User: What surface does this minibinder cover on the UPF0260 protein OG2516_17096, from Pseudomonadota?

Target: MPTAPAPARCSPMSDADDDPIPRDGLREGYWRDTPLTRMSAREWEALCDGCGKCCLNKLEDEESGEVALTRVACRLLDDASCRCAQYEIRHHFVPDCIRLTPATIPEHLYWLPQTCAYRLVHEGRDLFHWHPLISGTPETVHAAGVSVRGLTVPEFEVAEDEWEDHIIEEP

Starting binder: LSQREQDMIEFFKLFQRYIRYYERYRRLVRELIEAIQSPNRDEAEIKRLIRRIKRTIRMMEITIRKMRRVEAAIMQ

Structure prediction before any mutation:
Amino acid sequence: MPTAPAPARCSPMSDADDDPIPRDGLREGYWRDTPLTRMSAREWEALCDGCGKCCLNKLEDEESGEVALTRVACRLLDDASCRCAQYEIRHHFVPDCIRLTPATIPEHLYWLPQTCAYRLVHEGRDLFHWHPLISGTPETVHAAGVSVRGLTVPEFEVAEDEWEDHIIEEP
Amino acid sequence: LSQREQDMIEFFKLFQRYIRYYERYRRLVRELIEAIQSPNRDEAEIKRLIRRIKRTIRMMEITIRKMRRVEAAIMQ
Repeated sequence: MPTAPAPARCSPMSDADDDPIPRDGLREGYWRDTPLTRMSAREWEALCDGCGKCCLNKLEDEESGEVALTRVACRLLDDASCRCAQYEIRHHFVPDCIRLTPATIPEHLYWLPQTCAYRLVHEGRDLFHWHPLISGTPETVHAAGVSVRGLTVPEFEVAEDEWEDHIIEEP
Repeated sequence: LSQREQDMIEFFKLFQRYIRYYERYRRLVRELIEAIQSPNRDEAEIKRLIRRIKRTIRMMEITIRKMRRVEAAIMQ
């Protein structure tokens, strides 16, 4: 299930700016004092840290409801960027892909990653230091070991009855 | 609470989680044996039980790995 895309790069990079996060249209520090329901669409999309965890397939225990995370990734996930390759038309390929909105977050807390910015802000918590909005670069989520980069296998390569062999600890 | 005390509490919570998985594993193995021995074997049920056992084992392995990391932090 893809999350919001990374903020778009809108200008040429200089050697002094190691992959800066575009901030036009974002109120300074907005994640700390703006309710999720009052964020602009741009502010909402910029909250995604790019970890890629929501695009991993999950196994739910039929008795307890507990969720196990697998490394078996949605076919649309780009493992290098940890972003959805076809975000705008993702529902054409993956009809059941989750549409996360401020109103639906409570329904998804049971499976949302522990580090997910949408969970953190919903819970009144600050972003981690590695979040691109804090660090200024999209690479720090990967360097912190929080993303799925390099950990995945595409879902078309794994039979569904073999997914248990691919269960992982949430990075 | 101090960091060490927080780590000790976390270790204990992980241990309790491991015990719950171990108890589930034992129950599922018992159910699998009964399903195999049934005169009216349901192969789909047997496959479901095997998959659940595999999931439980993986969760036990993950929990143990977390416990080892927390133990290492306590021993620093």

Advisor: It covers a strongly acidic surface made of two stretches of the target. One runs from L59 to A68, with strands flanking a loop that holds E62 and E63. The other runs from E160 to E169, through a helical segment into the tail. The 76-residue binder faces them with two helices rich in arginine and lysine. All structures and outcomes here are computed, and none has been checked by experiment.

User: The first candidate changes the binder's second helix with R58Y. How does it do?

Advisor: It scores far below the start. R58 packs against the target's I167 and hydrogen-bonds to its backbone, whereas the tyrosine version has no reliable docked position. A rigid, neutral ring probably cannot reproduce arginine's reach and charge.

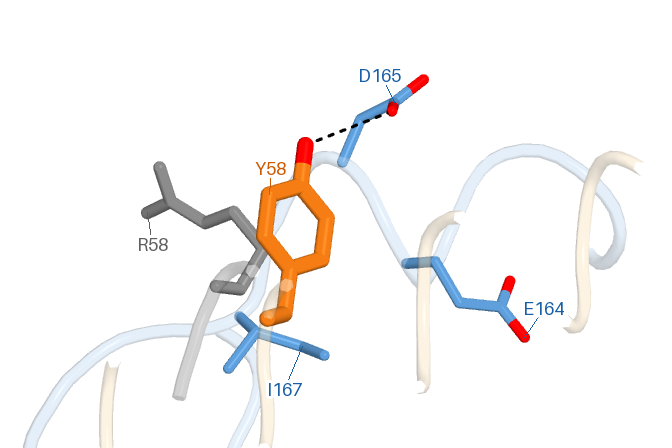
R58Y beside the target's E164, D165 and I167, with the old side chain gray, the new one orange and target residues blue. The close-ups each come from a single predicted structure, whose polar contacts are dashed; the description keeps to bonds found in a majority of the models.

User: What about R52D, on the same helix?

Advisor: The predicted loss is large, and the binder no longer docks convincingly. R52 lies against the target's E62 and E63 and forms salt bridges with them. Aspartate brings a negative charge to that acidic loop, so repulsion is a likely cause.

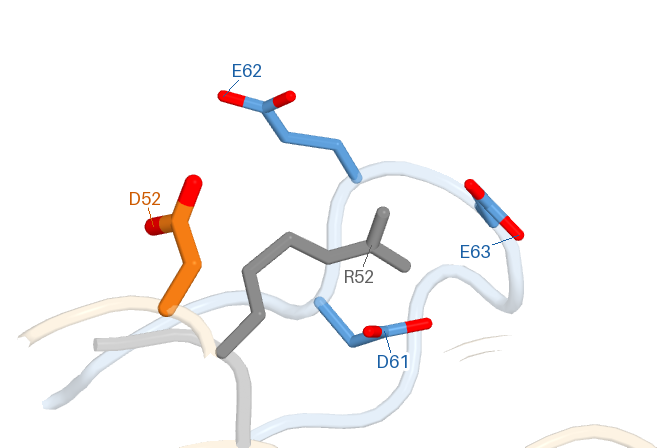
R52D with the target's D61, E62 and E63.

User: Suppose R27E, in the first helix, comes with R52M and K66Y.

Advisor: Together they are predicted to weaken binding. The binder's R27 has a salt bridge to the target's E63, which becomes a close approach of like charges. M52 loses its hold on the loop, while Y66 rests on the target's E169 as the lysine does. Lost charge pairing seems the likeliest cause, though the changes cannot be separated.

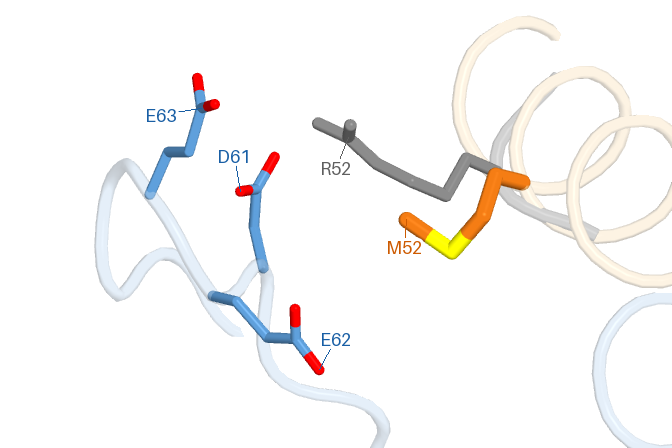
R52M near the target's D61, E62 and E63.

User: How does R58I fare?

Advisor: It is inferior to the start by the score. Isoleucine still packs on the target's I167 but cannot offer its backbone a side-chain hydrogen bond. Nearby, the binder's R55 gains a backbone bond to the target's E60, while R51 loses its own to E160 and R52 stops packing on E62. Nonpolar contact apparently does only part of R58's job.

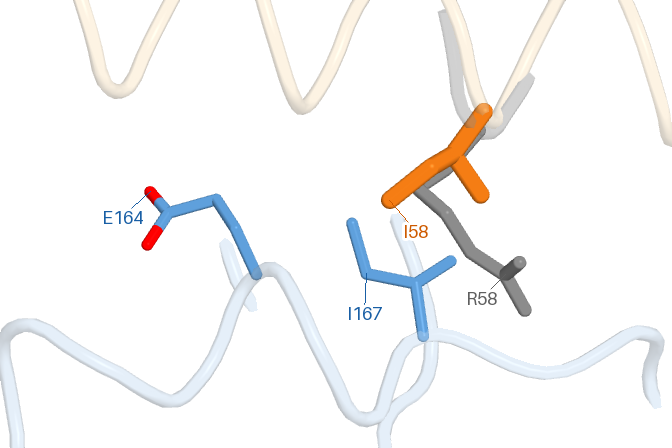
R58I alongside the target's E164 and I167.

User: And trimming a second-helix side chain with R51A?

Advisor: That is predicted to be harmful. R51 hydrogen-bonds to the backbone of the target's E160, lies along D161 and E164, and pairs with E164's charge. Alanine only grazes E164. The binder's R52 also lets go of the target's E62, and new packing of Y21 on the target's E66 does not appear to compensate.

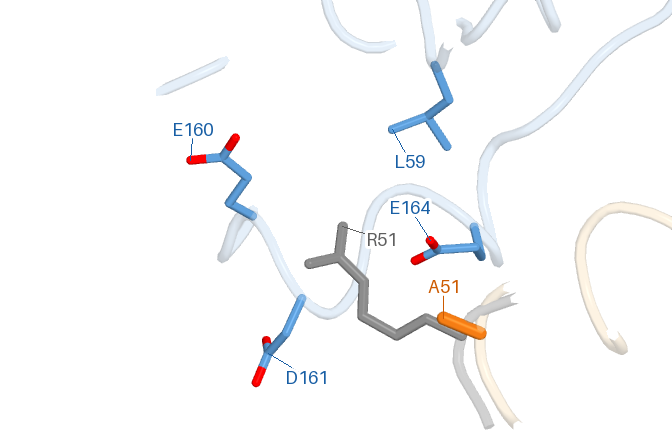
R51A with the target's L59, E160, D161 and E164.

User: What happens with R27Q, R52S and K54L together?

Advisor: They score far below the start and leave the binder's placement uncertain. In the starting design, R27 and R52 pair with the target's acidic loop, and K54 packs on its E164 and pairs with D165. Removing positive charge opposite both stretches at once is probably too much.

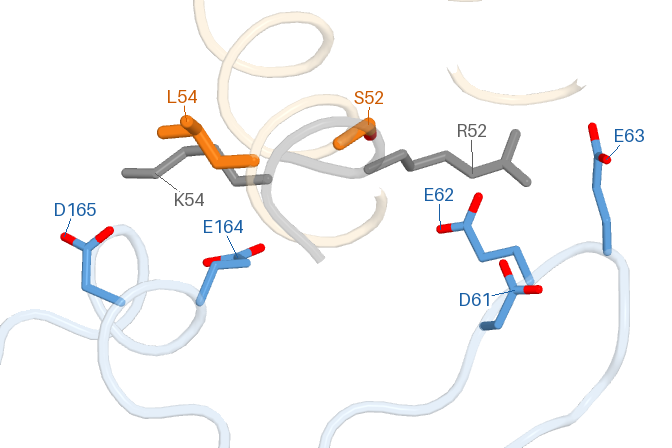
R52S and K54L amid the target's D61, E62, E63, E164 and D165.

User: Next comes Y21R in the first helix, with I62L and R69L in the second.

Advisor: This is a predicted loss, so the start remains the best design so far. R21 turns a glancing contact with the target's E66 into a salt bridge, and L62 packs on the target's I168 and E169 just as isoleucine does. However, L69 gives up the salt bridge to E169, and the binder's K66 comes away from that residue too. The looser grip on the tail may outweigh the new pairing.

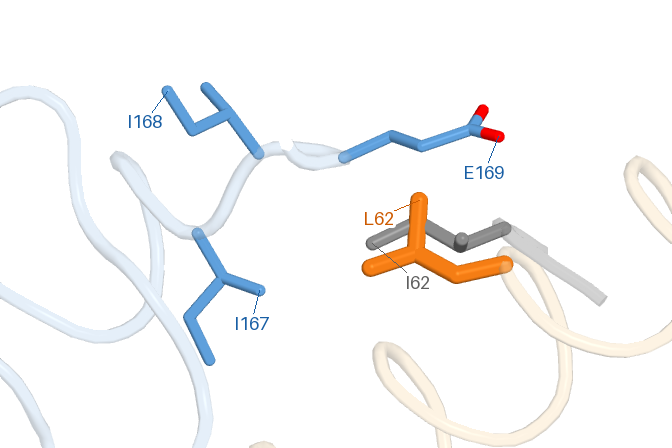
I62L next to the target's I167, I168 and E169.

User: What does R55F do, in the middle of the second helix?

Advisor: It is predicted to strengthen binding and becomes the best design so far. R55 lies against the target's L59, E164 and I167, with a salt bridge to E164. Phenylalanine gives up that bridge and packs on L59, D61, A68 and I167. Those leucine, alanine and isoleucine side chains form a nonpolar patch among the acids, which plausibly suits a ring better than a charge. The binder's R48 also gains a salt bridge to the target's E62, although R52 stops packing there.

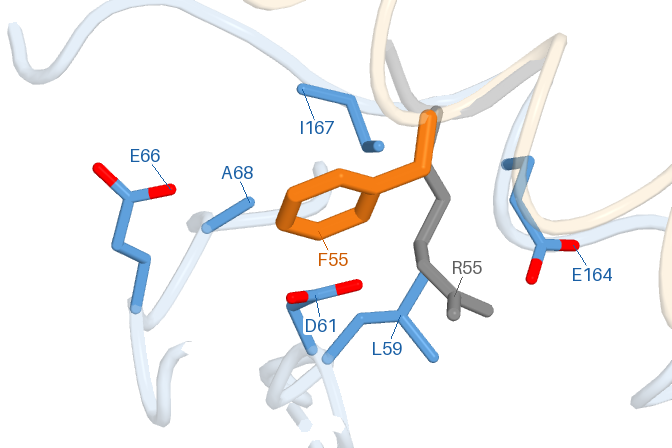
R55F among the target's L59, D61, E66, A68, E164 and I167.

User: With F55 in place, what about R24Q, K66Q and R68E?

Advisor: The candidate scores above the best design so far, and all three changes are carried forward. Q24 trades a salt bridge with the target's D61 for a hydrogen bond and packs on E63. Q66 hydrogen-bonds to the target's E169, where lysine only packs. The binder's position 68 has no lasting contact either way. Elsewhere, R52 packs on the target's E62 again and F55 reaches E60. Neutral polar groups seem able to serve these acids, but no single change can take the credit.

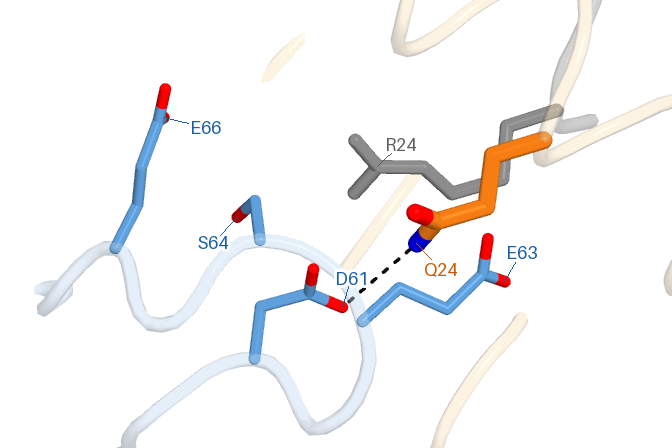
R24Q with the target's D61, E63, S64 and E66.

User: How about Y21H, K47N and R52V?

Advisor: They are predicted to weaken binding sharply. H21 keeps tyrosine's hydrogen bond to the target's E66 but not its packing, and N47 loses only a faint touch on D161. V52 abandons the salt bridges to the target's E62 and E63. The binder's R48 also loses E62, and F55 loses E60. Position 52 is the main suspect, since every replacement tried there belongs to a lower-scoring candidate.

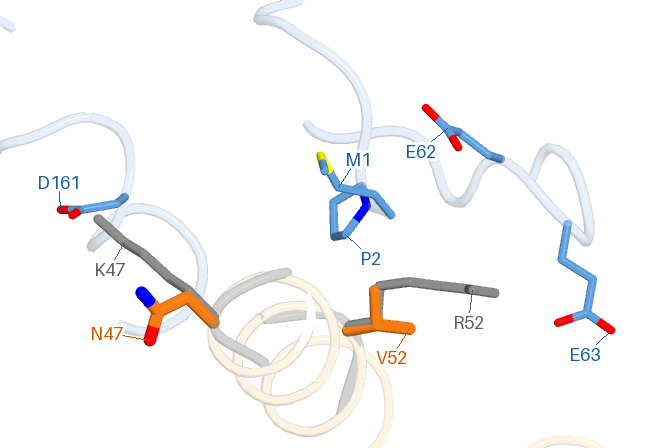
R52V and K47N near the target's E62, E63 and D161.

User: What if Q24R restores that arginine, alongside K54Y and R58W?

Advisor: The result is far inferior by the score, with no dependable docking. Q24's hydrogen bond to the target's D61 is given up, and rings replace K54 and R58, which hold the target's E164, D165 and I167. Arginine at 24 docks well in earlier designs, so the rings are the likelier trouble.

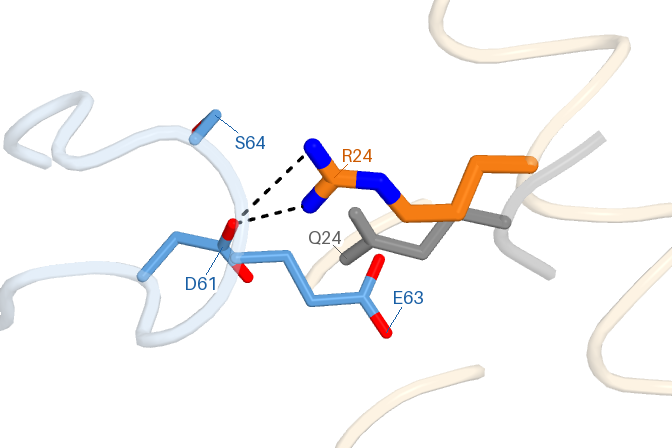
Q24R beside the target's D61, E63 and S64.

User: And Q24R with R58I and R69Y?

Advisor: That is a large predicted loss, and the binder finds no clear position. The changes take away the groups with which R58 bonds to the backbone of the target's I167 and R69 pairs with E169. R58I already scores lower alone, and releasing the tail at another point may compound that.

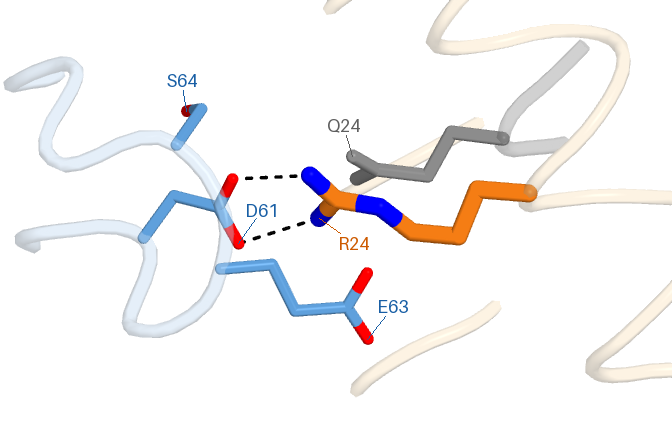
Q24R and the target's nearby D61, E63 and S64.

User: What comes of R20K, R51Y and F55N?

Advisor: They score far below the best design so far, and the complex is too uncertain to read new contacts. The binder's R20 pairs with the target's E66, R51 holds E160, D161 and E164, and F55 covers the nonpolar patch. Lysine keeps the charge, so the neutral tyrosine and small, polar asparagine probably matter more.

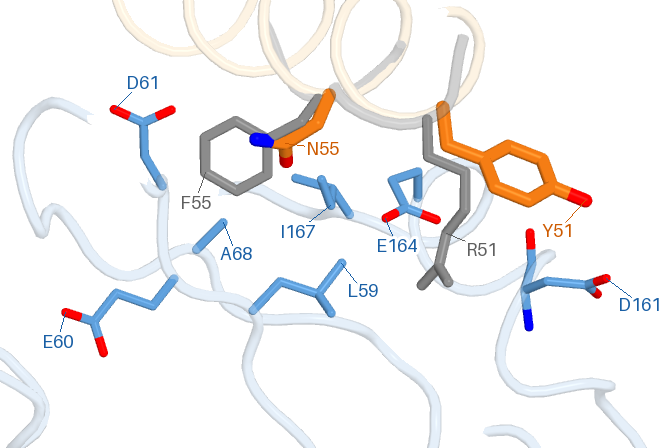
F55N and R51Y laid onto the earlier design's pose, with the target's L59, A68, D161, E164 and I167.

User: How does Y22R, in the first helix, compare?

Advisor: It is predicted to be harmful. Neither side chain makes a lasting contact with the target, so the interface contacts do not explain it. An effect on the binder's own fold is possible.

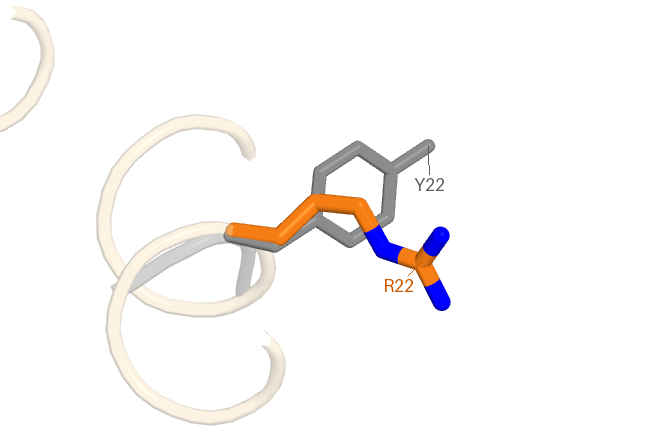
Y22R, with no target residue close enough to be drawn.

User: Suppose K54M is combined with the reversions F55R and Q66K.

Advisor: This is predicted to weaken binding greatly. M54 still packs on the target's E164 but loses the salt bridge to D165. R55 pairs with the target's E62 and E164 and keeps L59 and I167, yet leaves E60, D61 and A68. K66 packs on E169 without the hydrogen bond. The binder's R58 swaps its backbone bond at I167 for a salt bridge to D165, and R17 loses the target's E66. The new charge pairs apparently cannot make up for the ring and the other lost contacts.

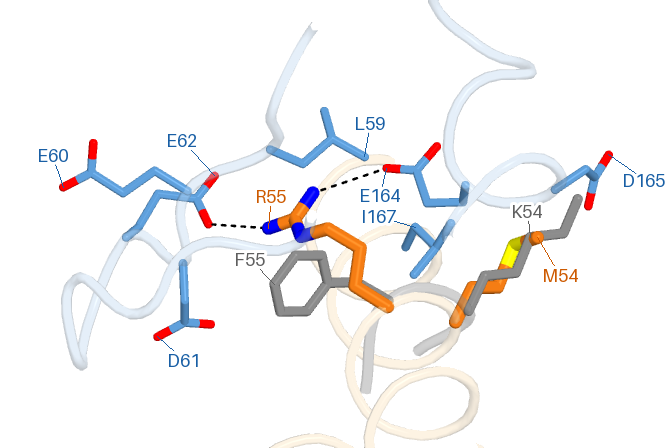
F55R and K54M with the target's L59, E60, D61, E62, E164, D165 and I167.

User: What about R51A, R52M and F55E?

Advisor: The predicted loss is severe, and no trustworthy complex emerges. The arginines that hold the target's E164 and its E62 and E63 loop are gone, and a negative charge replaces the ring on a nonpolar patch bordered by acids. Each change plausibly contributes.

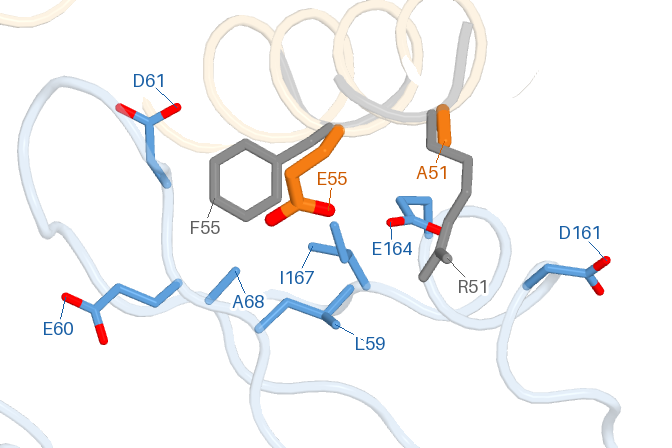
F55E and R51A laid onto the earlier design's pose, with the target's L59, E60, D61, A68, E164 and I167.

User: And F15L in the first helix, P39A in the connecting loop and T63L in the second helix?

Advisor: The set is predicted to be helpful, and this candidate becomes the best design so far. None of these positions holds a steady contact with the target before or after, so contacts give no explanation. Alanine and leucine favor helices and might steady the binder, but that is conjecture.

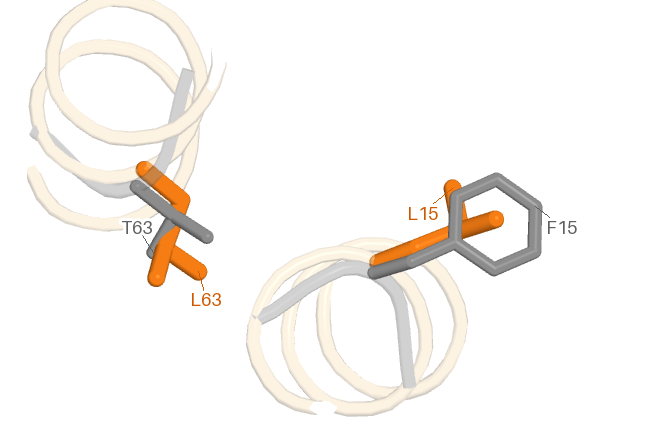
F15L and T63L, with no target residue near enough to be drawn.

User: What does Y21I do to that design?

Advisor: It is predicted to be harmless, scoring about level, and is not carried forward. Isoleucine packs on the target's E66 without tyrosine's hydrogen bond. The binder's R52 gains a salt bridge to the target's D61, F55 shifts from E60 to E66, and M59 meets A68, while R48 and R52 lose their bridges to E62. These exchanges seem to balance.

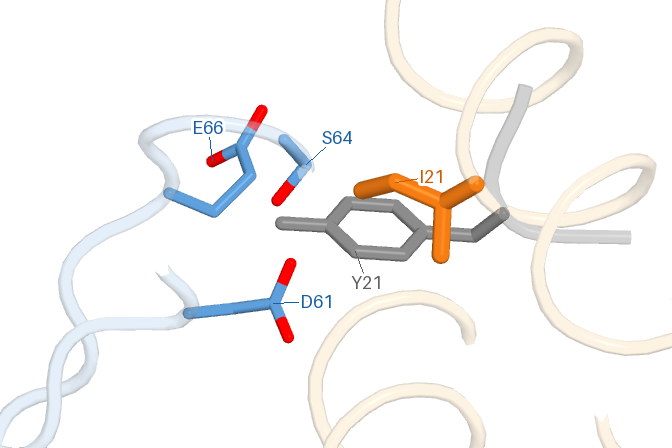
Y21I by the target's D61, S64 and E66.

User: Which design is best overall, and what does this target want?

Advisor: The best carries F15L, R24Q, P39A, R55F, T63L, Q66Q's glutamine in place of K66, and R68E. It scores far above the start, and its interface is predicted with confidence.

Final binder: LSQREQDMIEFFKLLQRYIRYYEQYRRLVRELIEAIQSANRDEAEIKRLIRRIKFTIRMMEILIRQMERVEAAIMQ

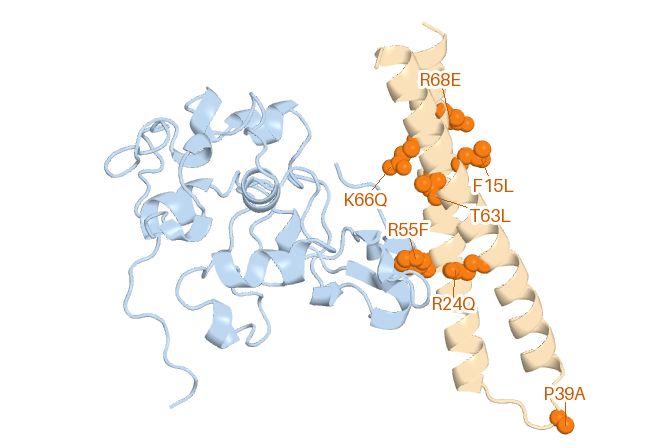
The whole final complex, with the target pale blue, the binder pale orange and side chains that differ from the start as orange spheres.

The predictions favor a nonpolar center surrounded by long, positive side chains. The binder's F55 supplies the center, covering the target's L59, A68 and I167. Around it, the best-supported needs are R51 for the target's E160, D161 and E164, R52 for its E62 and E63, and R58, which in the final design packs on I167 and pairs with D165. The binder's K54, R27 and R69 add salt bridges to the target's D165, E63 and E169, though they are changed only in combinations.

Toward the edges, the binder's R17, R20 and R48 pair with the target's E66, D61 and E62, and I62 packs on its tail. Glutamines at binder positions 24 and 66 provide hydrogen bonds, while position 21 accepts tyrosine or isoleucine.

The predictions argue against acids facing the target's loop, against shortening or neutralizing R51, R52 or R58, and against a charged or small polar side chain at 55. Extra positive charge is not automatically a predicted gain, even on so acidic a target.